Biochemist: The starting design is a 67-residue minibinder against a short chain dehydrogenase.

Target: MTDKGSALIVGVGPGLGVAVARAFAEAGHPVALIGRTDTKLKELAAQLHAEGHTAQAYQADAADPARLRSVLDAAVAELGAPEVLVYNAALARPDTPTGVSPEDWTAGLAVNVVGATVAASHVIPALRGGRGTVLFTGGGFALAPSPVYATLSVGKAALRAYAQALHEDQRDAGVHVTTVTIGGFINAGDDRFDPAAIARVYVELHQHPQDQWQAEHLYA

Binder: MRNFKDFSLEELKELYIKNKEKYKEDNGDDIPDDLDFNFDDFKDDDELRKKLEFTILILLFYFQYGV

The predicted pose of the binder on its target:
Amino acid sequence: MTDKGSALIVGVGPGLGVAVARAFAEAGHPVALIGRTDTKLKELAAQLHAEGHTAQAYQADAADPARLRSVLDAAVAELGAPEVLVYNAALARPDTPTGVSPEDWTAGLAVNVVGATVAASHVIPALRGGRGTVLFTGGGFALAPSPVYATLSVGKAALRAYAQALHEDQRDAGVHVTTVTIGGFINAGDDRFDPAAIARVYVELHQHPQDQWQAEHLYA
Amino acid sequence: MRNFKDFSLEELKELYIKNKEKYKEDNGDDIPDDLDFNFDDFKDDDELRKKLEFTILILLFYFQYGV
Repeated sequence: MTDKGSALIVGVGPGLGVAVARAFAEAGHPVALIGRTDTKLKELAAQLHAEGHTAQAYQADAADPARLRSVLDAAVAELGAPEVLVYNAALARPDTPTGVSPEDWTAGLAVNVVGATVAASHVIPALRGGRGTVLFTGGGFALAPSPVYATLSVGKAALRAYAQALHEDQRDAGVHVTTVTIGGFINAGDDRFDPAAIARVYVELHQHPQDQWQAEHLYA
Repeated sequence: MRNFKDFSLEELKELYIKNKEKYKEDNGDDIPDDLDFNFDDFKDDDELRKKLEFTILILLFYFQYGV
């Protein structure tokens, strides 16, 4: 246990999130699995531990800034200085542009946008001066909004804009900021979007030298 | 963007069944009752297609973004 900083994964479930956690663990990082459902997180962490990896579960709703900051601090204290932050959490619900209450807009944006900004702002100071990377899971709805997933589409578009601004803000401080804009769906019959295949890209992006850093990686 | 307009109705049925089964494998429980429906309850193929596309997308997002 020697030389890789921790990978902090916000938004871990049984699909893409755990695949990203596993990919960083296979690359030698201690991993923090952060998400809403404590029992599921503990099961996934136990699975990674049985595979020979260092993994710990931390329960937090990404819509709760104080809780999210607290679990990020706990993960760093227990797993060591951070090297990677991944924000994969999203609230995805069917809705239309004119059929969403202000309260539901706020609830969606709290997870889809604000939580990402809280996590990034909190962790970035510790990422400076090293090989620090922040990755946001994006989606095709940021580029082609859906009239039947209005809040998710707006959230992904806002997250994309935030990532672009943050990329420019942080590159001279040595922090790699990129959105991984995934142009397809996992479990929809296209092996290009197998969770393990997508997750390898997150590790590869972390390993890119600074002269290859881009604000957005289109995975299509 | 990927959309379901290029899928046959039979491909959509297969995709729904696959993801319903994968959800059960991952969770130990069946999908929520409001997502679980019988194809034979639909007389109109266009109505069935709409229900399949809607339900499949909910299941895919469960896997993609962390629940």

How does it sit?

Structural biologist: The binder's second helix lays Phe61 against target Ala92, Phe141, Tyr149 and Leu152, with Tyr65 reaching target Lys156. Both binder helices meet the target loop around Phe185 to Ala188. All structures and binding changes here are computed, not measured.

Biochemist: Does the binder attach better after Lys18Asn, in its first helix?

Structural biologist: No, it is predicted to attach about as before. Neither side chain makes a lasting target contact, so losing the charge probably matters little. Lys18 stays.

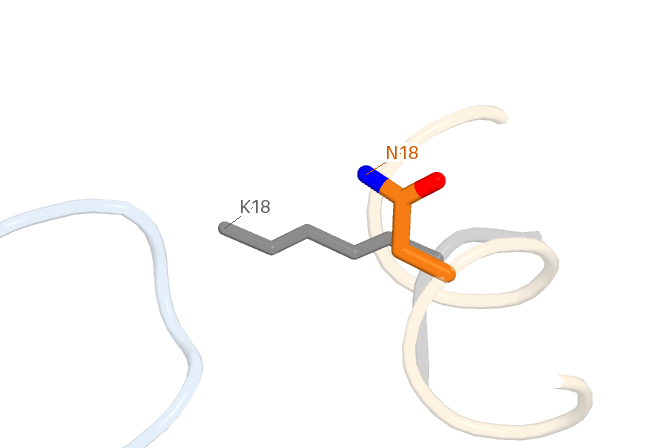
Lys18Asn, with the old side chain gray and the new orange; target residues, blue in these close-ups, are too distant to appear. Only one of the repeated predictions is pictured each time, with dashes for its possible hydrogen bonds; the description keeps to bonds found in a majority of the models.

Biochemist: Is Asn3Gln, in the binder's opening loop, affinity-enhancing or affinity-reducing?

Structural biologist: Expected to be neither. Neither amide settles against the target. Elsewhere, binder Gln64 trades packing on target Ile186 for a backbone hydrogen bond to target Asn88. Asn3 stays.

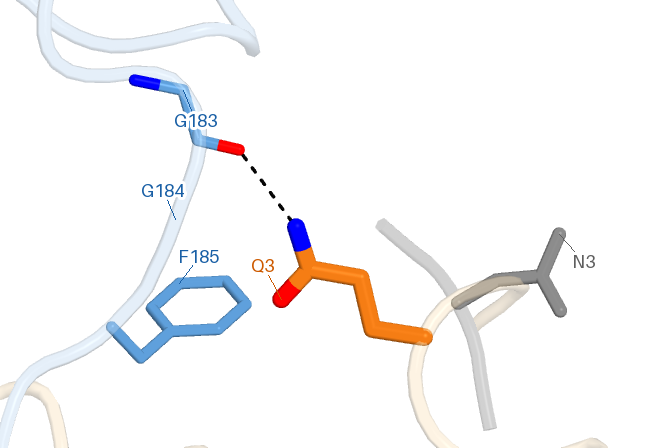
Asn3Gln beside target Gly183, Gly184 and Phe185.

Biochemist: Would Asn19Gln, in the first helix, tighten or loosen the grip?

Structural biologist: Loosen it, by prediction. Binder Asn19 hydrogen-bonds to the backbone of target Asn187. The longer amide may not fit this arrangement, but the mutant has no reliable placement to inspect. The starting design remains the running best.

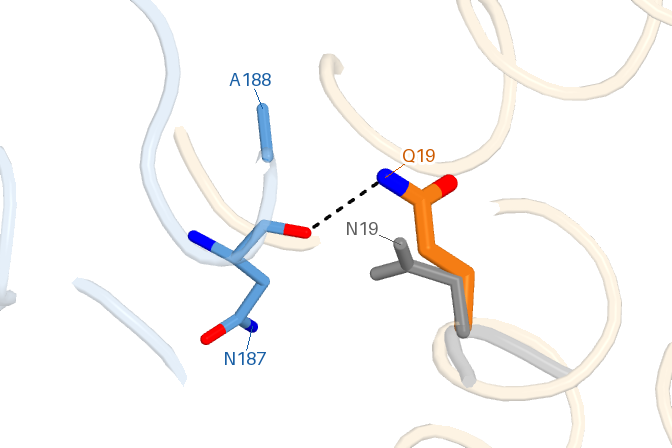
Asn19Gln near target Asn187 and Ala188.

Biochemist: How does a mutant with Leu15Met, Leu60Asn and Gln64Ala compare with the running best?

Structural biologist: It is predicted to bind far more tightly. In the binder's first helix, Met15 keeps leucine's contact with target Ala188 and adds Phe185. In the second, Asn60 still touches target Phe185, but exchanges packing on Asn187 for a hydrogen bond to the Ile186 backbone. Binder Ala64 gives up glutamine's bonds to the target's Gly184 and Ile186 backbone, and makes a backbone hydrogen bond to target Asn88.

Elsewhere, binder Arg2, Phe7 and Lys18 engage target Gly183, Phe185 and Ala188 respectively, while binder Leu57 and Phe61 leave Phe185 and binder Tyr62 leaves target Pro14. The loop seems to be held in a new way, though no single mutation can take the credit. All three carry forward as the running best.

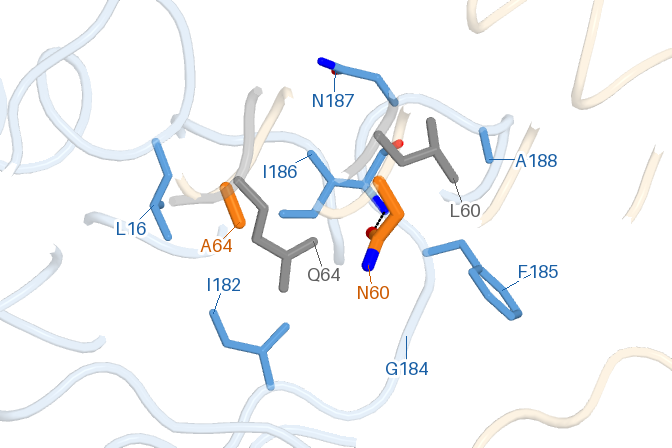
Gln64Ala and Leu60Asn with target Leu16 and the Gly184 to Ala188 stretch.

Biochemist: Does it attach better after Met1Phe, Asn19Asp and Phe61Tyr?

Structural biologist: No, it is predicted to attach far less well. Binder Phe1 leaves target Gly140 and spreads onto Leu143, Thr181, Leu218 and Ala220. Binder Asp19 still hydrogen-bonds to target Asn187, but binder Tyr61 loses target Tyr149, and binder Met15 loses target Phe185. A new charge or a hydroxyl among nonpolar groups could be costly, but the effects cannot be separated. None is kept.

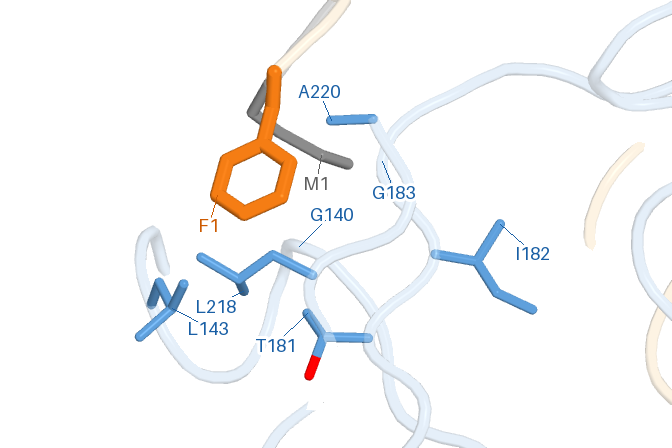
Met1Phe among target Gly140, Leu143, Thr181, Gly183, Leu218 and Ala220.

Biochemist: Is Ile58Thr, in the second helix, enhancing or reducing?

Structural biologist: Expected to be neither for affinity. Isoleucine rests on target Pro94, whereas threonine hydrogen-bonds to target Tyr149. The polar contact may compensate for the lost nonpolar one. Ile58 stays.

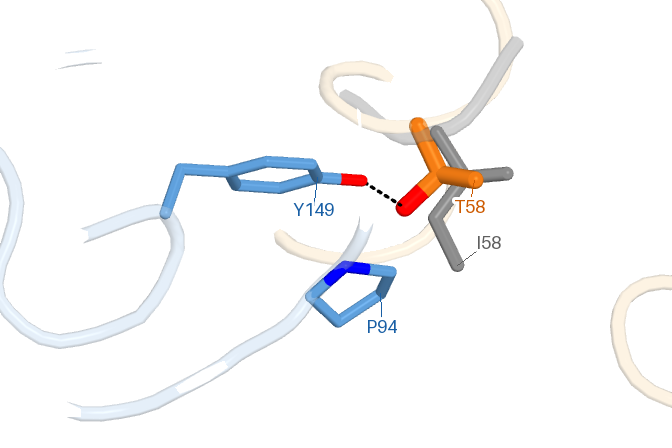
Ile58Thr with target Pro94 and Tyr149.

Biochemist: Would Phe61Leu tighten or loosen the grip?

Structural biologist: Neither, the prediction suggests. Leucine reaches the same target Ala92, Phe141, Tyr149 and Leu152, so this patch apparently accepts nonpolar bulk without an aromatic ring. Phe61 stays.

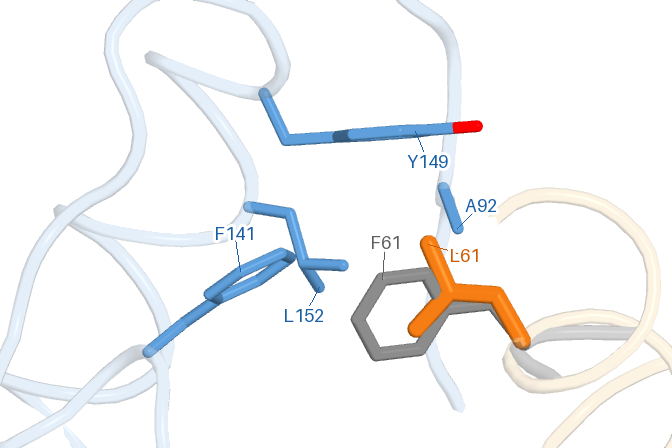
Phe61Leu amid target Ala92, Phe141, Tyr149 and Leu152.

Biochemist: How does Met1Thr with Phe4Ile and Leu57Tyr compare with the running best?

Structural biologist: It is modelled as binding more weakly. Binder Thr1 keeps target Gly183 but loses Gly140. Binder Ile4 still meets target Phe185, and binder Tyr57 adds that ring to leucine's partners, target Phe141 and Tyr149. However, binder Arg2 loses its backbone bond to target Gly183, and binder Tyr65 slips off target Asn88. Those losses may outweigh the added packing, with no one mutation clearly responsible. All are dropped.

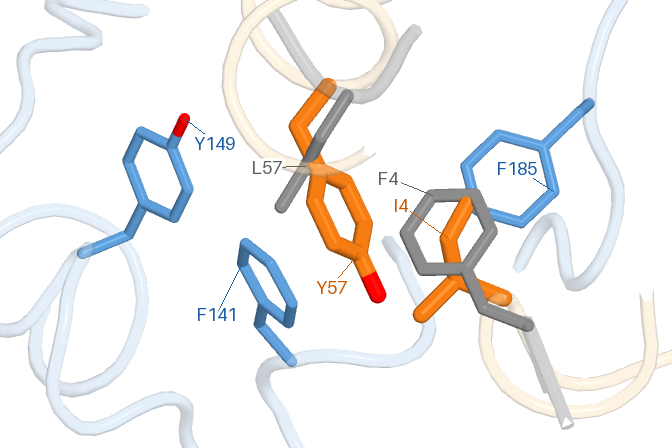
Leu57Tyr and Phe4Ile with target Phe141, Tyr149 and Phe185.

Biochemist: Does it attach better after Asn60Phe?

Structural biologist: No, predicted attachment is far poorer, and the binder's position becomes uncertain. Phenylalanine cannot replace asparagine's side-chain bond to the target's Ile186 backbone. Since leucine fitted here in the starting design, the ring's bulk may also matter. Asn60 stays.

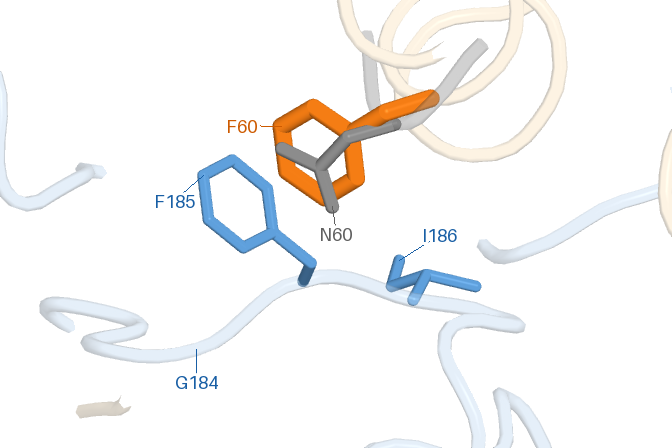
Asn60Phe beside target Gly184, Phe185 and Ile186.

Biochemist: Is Ile58Val enhancing or reducing?

Structural biologist: Expected to be neither. The shorter valine only grazes target Pro94 and Tyr149. Taken with threonine, this suggests that binder position 58 contributes little. Ile58 stays.

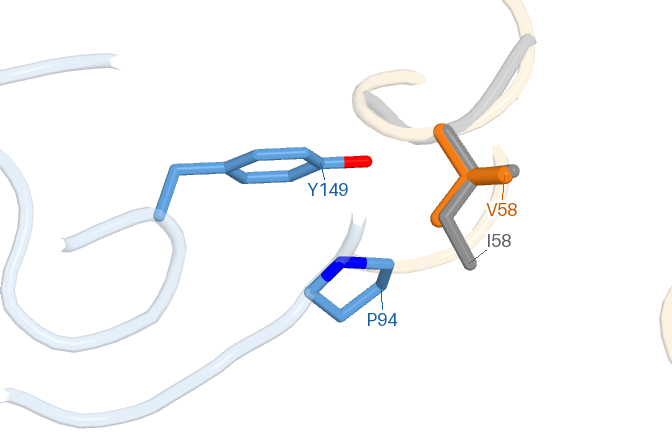
Ile58Val near target Pro94 and Tyr149.

Biochemist: Would Lys18Arg, Asn19Val and Phe61Leu together tighten or loosen the grip?

Structural biologist: Neither, as computed. Binder Arg18 lies against target Ala188 and Gly189, as lysine does. Binder Val19 replaces the hydrogen bond to target Asn187 with packing on Ala188. Binder Leu61 now touches only target Tyr149 and Leu152, while binder Met1 gains target Leu218. These exchanges may balance out, and the running best is unchanged.

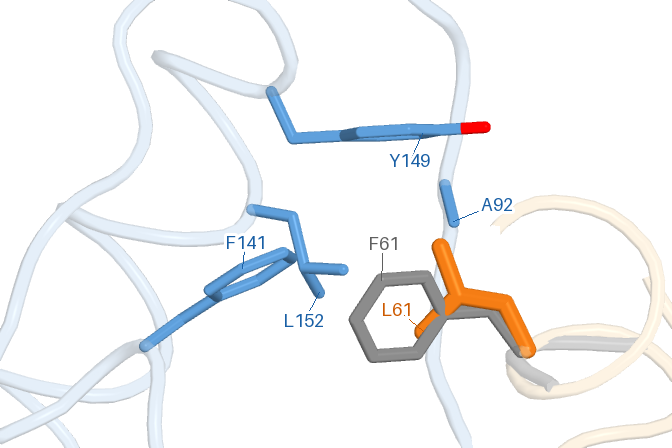
Phe61Leu with target Ala92, Phe141, Tyr149 and Leu152.

Biochemist: How does Phe4His with Asn27Asp and Tyr65Met compare with the running best?

Structural biologist: It is predicted to bind far more weakly, with no dependable arrangement on the target. Beforehand, binder Phe4 covers target Phe185 and binder Asn27 just brushes target Pro14. Binder Tyr65 nestles against target Asn88, Ala90, Thr137 and Lys156, hydrogen-bonding to the lysine. Methionine lacks both ring and hydroxyl, a plausible cause, but the more polar histidine or charged aspartate could also contribute. None is kept.

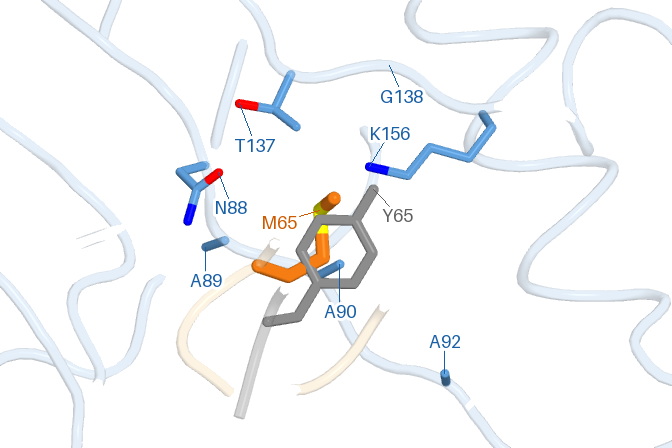
Tyr65Met among target Asn88, Ala90, Thr137 and Lys156.

Biochemist: Does the binder attach better after Asn19Gln, this time made on the running best?

Structural biologist: Yes, it is predicted to attach better. Where asparagine bonds to the backbone of target Asn187, binder Gln19 reaches the backbone of target Ile186, pairs its own backbone with Asn187's and leans on target Ala188. The same mutation hurts the starting design, so the extra length presumably suits the surroundings created by binder Met15, Asn60 and Ala64. This becomes the running best.

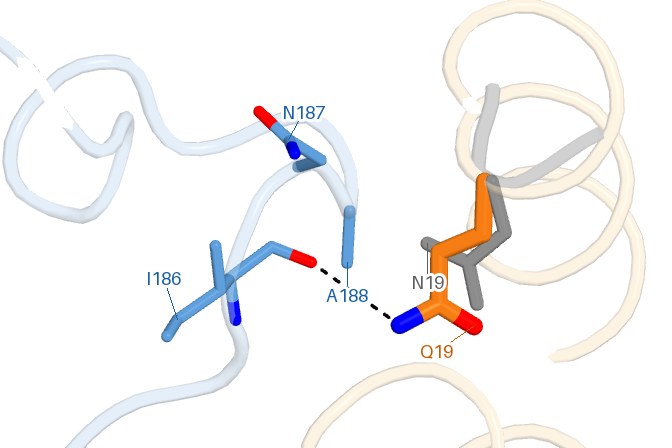
Asn19Gln with target Ile186, Asn187 and Ala188.

Biochemist: Are Arg2Lys, Gln19Glu and Val67Pro together enhancing or reducing?

Structural biologist: Expected to reduce affinity greatly, leaving no trustworthy pose. Binder Arg2 lies along target Gly183 to Phe185 and Phe193, forming a salt bridge with target Asp190 despite the like charge of target Arg192 nearby. Lysine keeps the charge but lacks the broad, flat tip. At binder position 19, glutamate cannot donate glutamine's side-chain hydrogen bond. The binder's terminal Val67 hardly meets the target. The first two seem likelier causes, but neither is isolated. All are dropped.

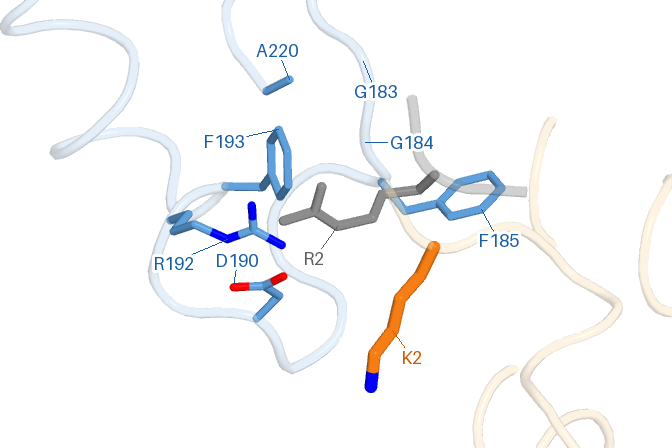
Arg2Lys with target Gly183, Phe185, Asp190, Arg192 and Phe193.

Biochemist: Would Ile56Phe, in the second helix, tighten or loosen the grip?

Structural biologist: Loosen it greatly, by prediction. Isoleucine presses against target Phe185, whereas phenylalanine finds no stable contact. Binder Lys18 also loses target Ala188, and binder Gln19 loses its backbone pairing with target Asn187. The larger ring may disturb how the binder cradles this loop. Ile56 stays.

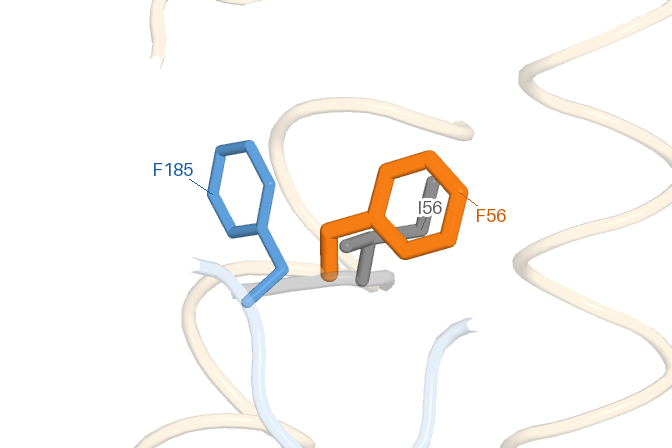
Ile56Phe near target Phe185.

Biochemist: Which design is best overall?

Structural biologist: The one carrying Leu15Met, Asn19Gln, Leu60Asn and Gln64Ala. It is predicted to bind far better than the start, with a confidently modelled interface.

Final binder: MRNFKDFSLEELKEMYIKQKEKYKEDNGDDIPDDLDFNFDDFKDDDELRKKLEFTILILNFYFAYGV

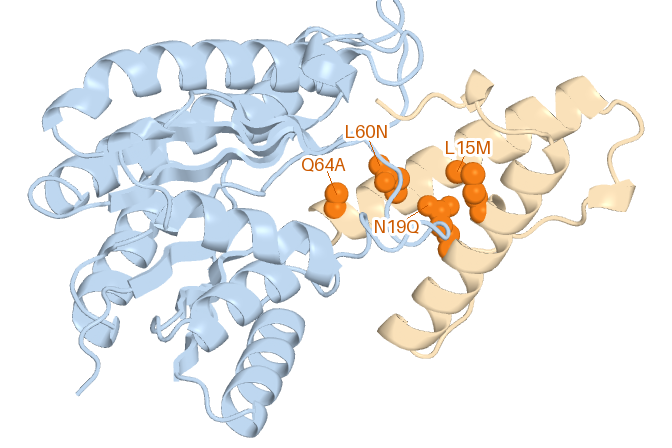
The final complex, with the target pale blue, the binder pale orange and side chains that differ from the start as orange spheres.

Biochemist: What does this target want from a binder?

Structural biologist: The predictions favor a close fit around the target's Gly183 to Asp190 loop. Nonpolar binder Phe4, Phe7, Met15 and Ile56 surround target Phe185, the amides of binder Gln19 and Asn60 bond to the target's Ile186 backbone, and binder Arg2 pairs with target Asp190. Glutamine at 19 helps only in the design already carrying Met15, Asn60 and the small Ala64.

They also favor phenylalanine or leucine at binder position 61, against the target's Tyr149 and Leu152 patch, and retaining binder Tyr65 at target Lys156, though that tyrosine is never changed alone. Binder position 58 tolerates smaller side chains. The clearest thing to avoid is phenylalanine at binder position 56 or 60. Acidic residues at 19 are suspect too, but appear only alongside other mutations.